# Antibody side-chain swaps against an ArsR family regulator

The target is an ArsR family transcriptional regulator from Alphaproteobacteria.

Target sequence: MKPTDLTELKTNANVMAARLKMMSHPERLLMLCRMDEGEVSVTELVALTGLSQSSVSQHLAMLREEGVVTIRGEAQTRYYSLKDNVVRQIIHALCDICENSCE

Starting antibody Fv (heavy chain H: and light chain L:, each numbered sequentially; target residues take no prefix): VH: QVQLQESGPGLVKPSETLSLTCTVSGGPIDLNVHHYGWIRQPPGKGLEWIGSIIQNGYTRYNPSLKSRVTISVDTSKNQFSLKMNSMTAADTAVYYCARGPLPLLDDSGRVVGIFGAYWGQGTLVTVSS VL: QSALTQPPSVSGAPGQRVAISCTGSSANLGGGLGVHWYQQLPRTAPKLLIYGYNNRPSGVPDRFSGSQSGTSASLVITGLQPEDEADYFCQSRYFIFFRVVFGTGTKVTVL

All structures and binding outcomes here are computer predictions, not measurements.

## H:V111L/L:F95W

In the starting design, H:Val111 in CDR-H3 rests against Glu44, Ala47 and Leu48 on a target helix, while L:Phe95 in CDR-L3 touches Leu30 and Leu48. Both swaps enlarge a hydrophobic side chain.

The mutant comes out behind in the prediction, so the start remains the running best. H:Leu111 touches only Leu48, and L:Trp95 keeps the phenylalanine's partners. With both changed together, we cannot yet assign the loss to either.

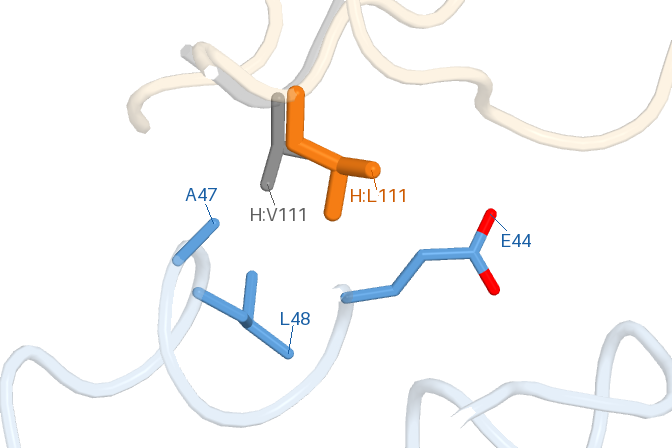
H:V111L near Glu44, Ala47 and Leu48, with the old side chain in gray, the new one in orange and target residues in blue. Here and below, any dashes link polar atoms that lie close in one sampled model; the discussion ignores those that don't recur across predictions.

## H:Q55E/H:Y58R

These swaps put charges into CDR-H2. H:Gln55 lies against Gly38, and H:Tyr58 hydrogen-bonds to Asn85 while leaning on Arg88 and His92.

The calculation disfavors the pair. H:Arg58 gains a salt bridge and a backbone hydrogen bond with Asp36, but loses Asn85 and His92 and sits near the positive Arg88. H:Glu55 stays on Gly38, within an acidic stretch. Repulsion at either site may outweigh the new bonds.

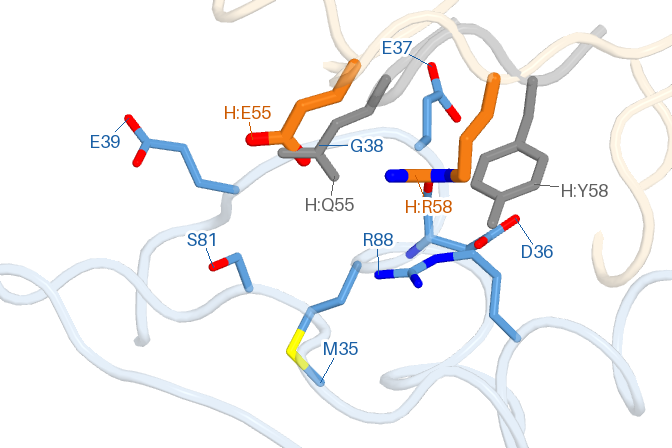
H:Y58R and H:Q55E with target residues Met35 through Glu39, Ser81 and Arg88.

## H:H35Q/L:R93Y

Both old residues hold Glu37: H:His35 in CDR-H1 through a hydrogen bond and packing, L:Arg93 in CDR-L3 through a salt bridge.

This mutant falls far behind in the prediction and has no reliable placement on the target. A carboxylate at an interface needs polar partners to replace the water it loses, so disturbing both of these is plausibly costly.

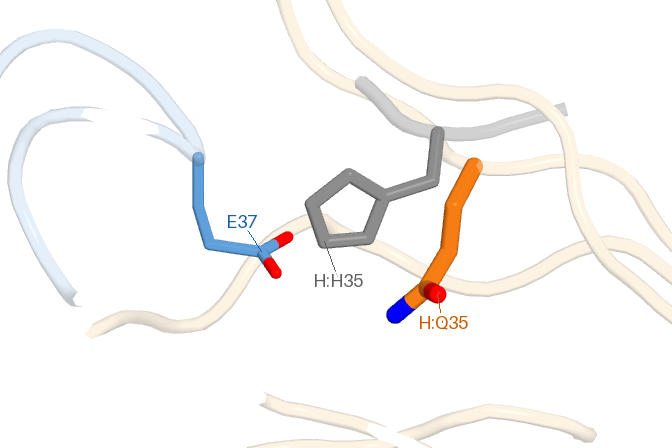
H:H35Q beside the target's Glu37.

## H:L102V/L:I96L/L:F97P

H:Leu102 in CDR-H3 touches Glu37 and Gly38. In CDR-L3, L:Ile96 meets Leu30, and L:Phe97 lies across Leu94, Cys95 and Cys98.

The calculation favors this mutant, which becomes the running best. H:Val102 now meets Arg34, L:Leu96 meets Cys33, and L:Pro97 only grazes Cys98 and Glu99. CDR-H1 also engages more: H:Asn32 forms a backbone-to-backbone hydrogen bond with Glu39, H:Val33 packs against that residue, and H:His35 bonds to the Glu37 backbone. Less bulk and a stiffer CDR-L3 may let the antibody seat better, though no swap can be credited alone.

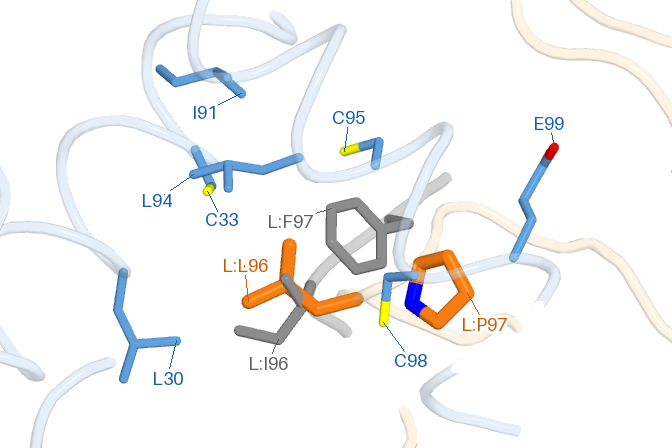
L:F97P and L:I96L among target residues including Leu30, Cys33, Leu94, Cys95, Cys98 and Glu99.

## L:F98W

L:Phe98 in CDR-L3 lies against Glu37. Tryptophan offers a larger ring system with a hydrogen-bond donor.

The swap comes out behind in the prediction and is dropped. L:Trp98 does bond to Glu37, and L:Leu96 picks up Leu94 and Cys95, but H:Ile54 loses Asp36 and Glu37. The bigger ring seems to shift the fit at the heavy chain's expense. A new hydrogen bond need not be a net gain.

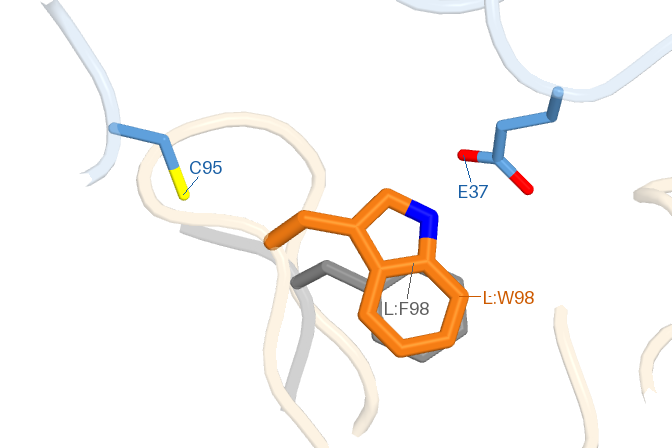
L:F98W with the target's Glu37 and Cys95.

## H:V111L

This swap returns alone, on the running best, where H:Val111 touches Ala47 and Leu48.

Here leucine comes out ahead in the prediction and is carried forward. It contacts just Leu48; elsewhere H:Asn56 gains Arg88 and H:Pro103 loses Glu37. A longer side chain may reach this helix more comfortably, although the contacts do not clearly explain the gain. Suspicion for the first mutant's loss shifts toward L:F95W, bearing in mind that the background has changed.

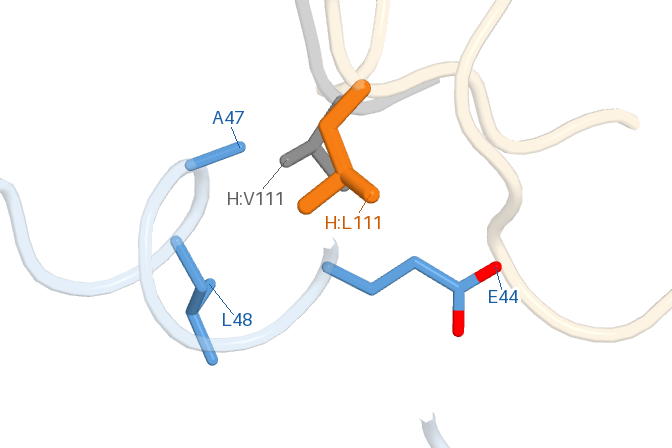
H:V111L beside Glu44, Ala47 and Leu48.

## H:H35Y

H:His35 packs against Glu37 and hydrogen-bonds to its backbone. Tyrosine is also aromatic and polar, but longer.

The calculation disfavors it, and histidine stays. H:Tyr35 makes no consistent contact with the target. Its hydroxyl probably cannot occupy the spot from which the compact histidine ring donates its bond.

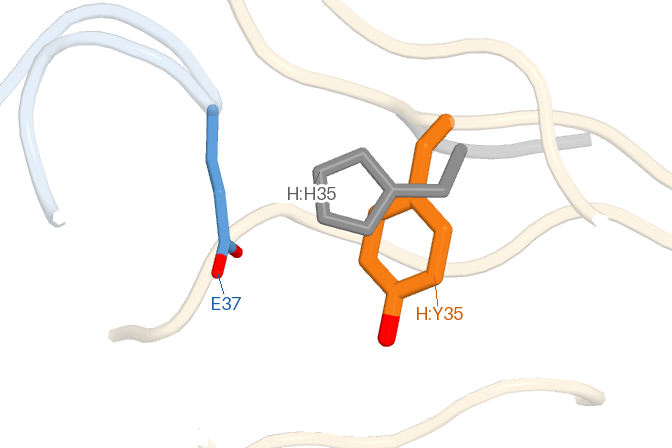
H:H35Y next to the target's Glu37.

## H:P103I/L:F95W

H:Pro103 in CDR-H3 sits against Arg34 and hydrogen-bonds to it through the backbone. L:Phe95 is by now nestled among Leu30, Cys33, Arg34, Glu37 and Leu48.

The prediction puts this mutant far behind the running best. H:Ile103 bonds to and packs against both Arg34 and Glu37, and H:Val102 gains Glu37. However, L:Trp95 loses Glu37, H:Ile54 leaves Asp36 and Glu37, and H:Arg60 leaves Cys95. Lost proline rigidity, added tryptophan bulk or both could be responsible.

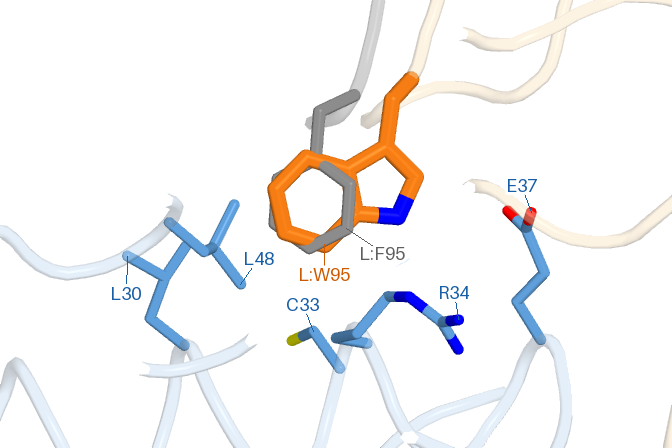
L:F95W among Leu30, Cys33, Arg34, Glu37 and Leu48.

## H:N32G/H:N56T/L:F95W

H:Asn32 lies against Glu39 and pairs with its backbone, H:Asn56 in CDR-H2 touches Arg88, and L:Phe95 occupies the same hollow between Leu30 and Leu48.

The combination is strongly disfavored by the calculation, which yields no trustworthy arrangement of the complex. Glycine can still make backbone bonds but may loosen CDR-H1. Tryptophan at L:95 is again present, so the heavy-chain swaps cannot be judged separately.

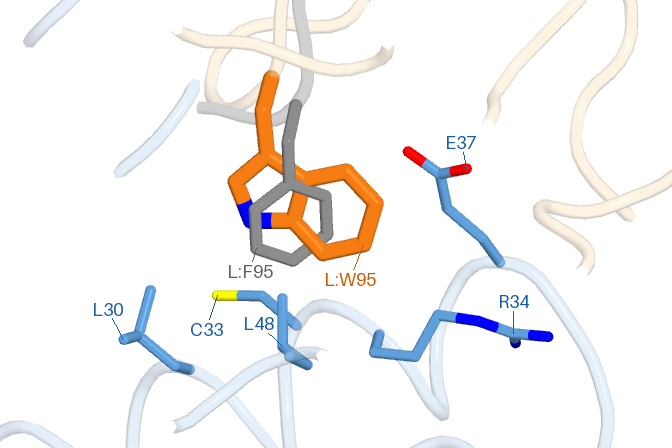
L:F95W with target residues Leu30, Cys33, Arg34, Glu37 and Leu48.

## H:I54V/H:Y58F/H:L111F

H:Ile54 in CDR-H2 touches Asp36 and Glu37, H:Tyr58 rests on Arg88 and His92, and H:Leu111 meets Leu48.

The mutant trails in the prediction and is set aside. H:Val54 scarcely reaches the two acids, H:Phe58 keeps the tyrosine's packing, and H:Phe111 adds Arg34. H:Arg60 loses Cys95, while H:Leu105 trades Thr43 for Ala47. Thinner packing at H:54 is one possible cause, but the swaps are not isolated.

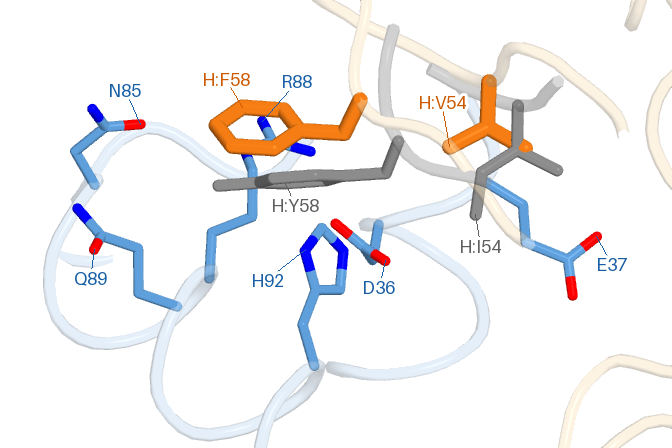
H:Y58F and H:I54V near Asp36, Glu37, Asn85, Arg88, Gln89 and His92.

## H:Y58Q/H:L111R

H:Tyr58, against Arg88 and His92, becomes a flexible amide. H:Leu111, against Leu48, becomes long and positively charged.

This pair comes out ahead in the prediction and is the new running best. H:Arg111 lies along Glu44, Ala47 and Leu48 and forms a salt bridge with Glu44, despite the like charge of nearby Arg34. H:Gln58 keeps His92 and hydrogen-bonds to Asp36, while H:Gln55 gains bonds to the Met35 and Asp36 backbone.

Arginine probably suits H:111 because its stem packs like leucine while its tip pairs with the acid. Glutamine at H:58 reaches Asp36 as arginine did earlier, without bringing a positive charge toward Arg88.

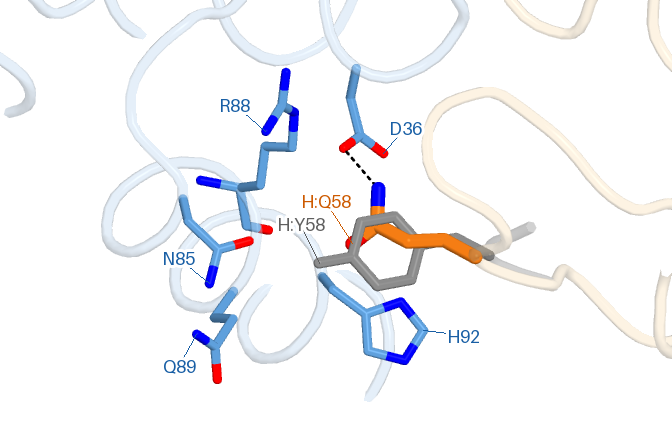
H:Y58Q with Asp36, Asn85, Arg88, Gln89 and His92.

## H:I54L/L:R93M

H:Ile54 now touches Asp36, and L:Arg93 still forms its salt bridge with Glu37. One swap moves a branch point, and the other removes a charge.

The calculation heavily disfavors the mutant and cannot place it with confidence. Both mutants lacking L:Arg93 have ended this way, which suggests that Glu37 needs its positive partner, although each carries a second swap.

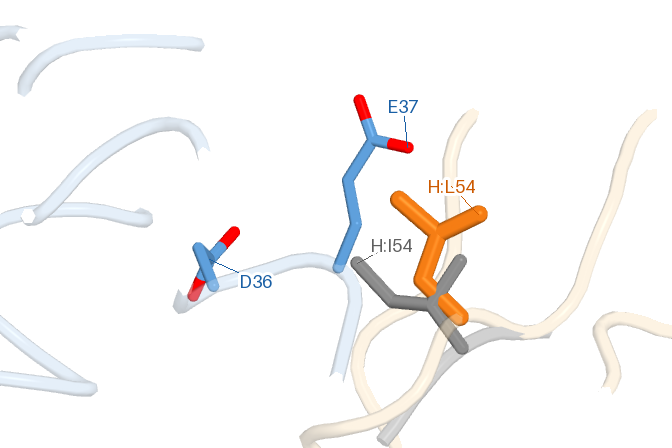
H:I54L near Asp36 and Glu37, with the mutant laid onto the earlier design's pose.

## H:R111L

H:Arg111 spans Glu44, Ala47 and Leu48, pairing its charge with Glu44. This swap restores leucine while keeping H:Gln58.

Leucine lands far behind in the prediction, so arginine stays. H:Leu111 touches Glu44 and Leu48 but cannot form the salt bridge, and H:Gln55 loses its bonds to the Met35 and Asp36 backbone. This isolates arginine's contribution and suggests that it also helps position CDR-H2. Nothing here shows that H:Y58Q helps by itself.

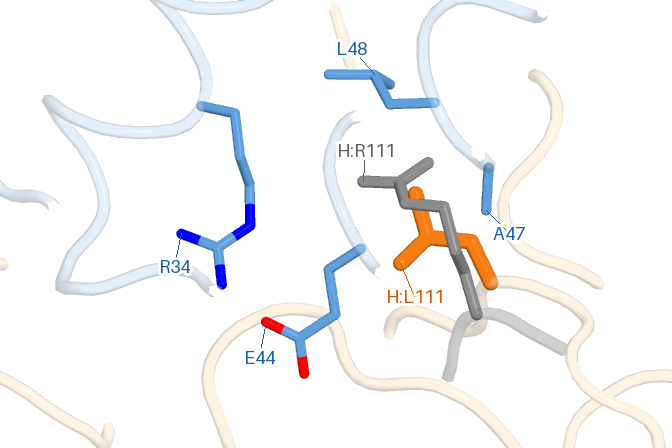
H:R111L among Arg34, Glu44, Ala47 and Leu48.

## L:F95W

L:Phe95 packs against Leu30, Cys33, Arg34 and Leu48. This time tryptophan is the only change.

The mutant is strongly disfavored by the calculation, with no dependable pose, and the running best stands. The hollow apparently accommodates a phenyl ring better than the larger indole. That fits every earlier mutant carrying L:Trp95, so their losses say little about the accompanying swaps.

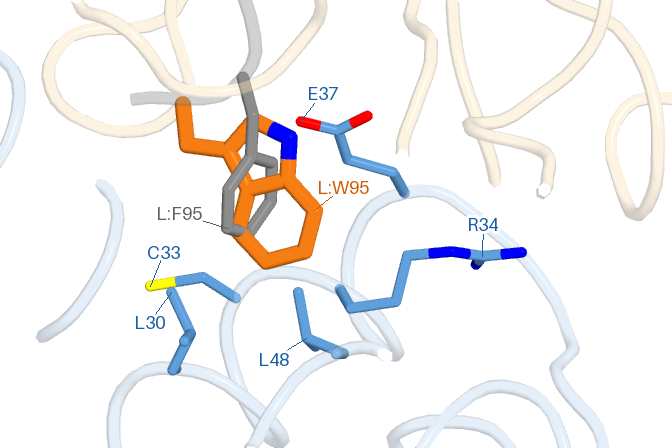
L:F95W beside Leu30, Cys33, Arg34 and Leu48.

## The resulting design

The overall best carries H:Y58Q/H:L102V/H:V111R/L:I96L/L:F97P. It comes out far ahead of the start in the prediction, with moderate confidence in the modelled interface.

Final sequence: VH: QVQLQESGPGLVKPSETLSLTCTVSGGPIDLNVHHYGWIRQPPGKGLEWIGSIIQNGQTRYNPSLKSRVTISVDTSKNQFSLKMNSMTAADTAVYYCARGPVPLLDDSGRRVGIFGAYWGQGTLVTVSS VL: QSALTQPPSVSGAPGQRVAISCTGSSANLGGGLGVHWYQQLPRTAPKLLIYGYNNRPSGVPDRFSGSQSGTSASLVITGLQPEDEADYFCQSRYFLPFRVVFGTGTKVTVL

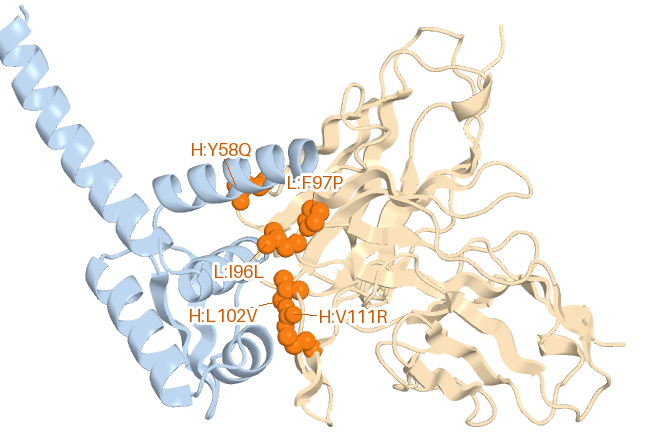
The whole final complex, with the target in pale blue, the binder in pale orange and side chains that differ from the start as orange spheres.

## What this target wants from a binder

The predictions favor polar and positive partners for the target's acids. Glu37 is central, held by L:Arg93 and H:His35, with L:Phe98 and H:Pro103 packed against it. Asp36 takes a salt bridge from H:Arg60, hydrogen bonds from H:Gln55 and H:Gln58, and packing from H:Ile54. H:Asn32 pairs with the Glu39 backbone. Farther out, framework H:Lys66 meets Asp96 and Glu99, and L:Arg99 meets Glu103, though neither binder position was varied.

At H:111, the calculation favors a long, positive side chain that covers Ala47 and Leu48 and pairs with Glu44. The hollow formed by Leu30, Cys33, Arg34 and Leu48 is best served by phenylalanine at L:95. H:Val102, L:Leu96 and L:Pro97 are favored as a set.

Single swaps argue against tryptophan at L:95 or L:98, tyrosine at H:35, and giving up arginine at H:111. Less directly, the predictions discourage removing the charge at L:93, altering H:Ile54, or introducing glutamate at H:55 together with arginine at H:58. Overall, they favor snug, moderately sized side chains around Glu37 and Leu30, with positive charges placed where they can reach an acid.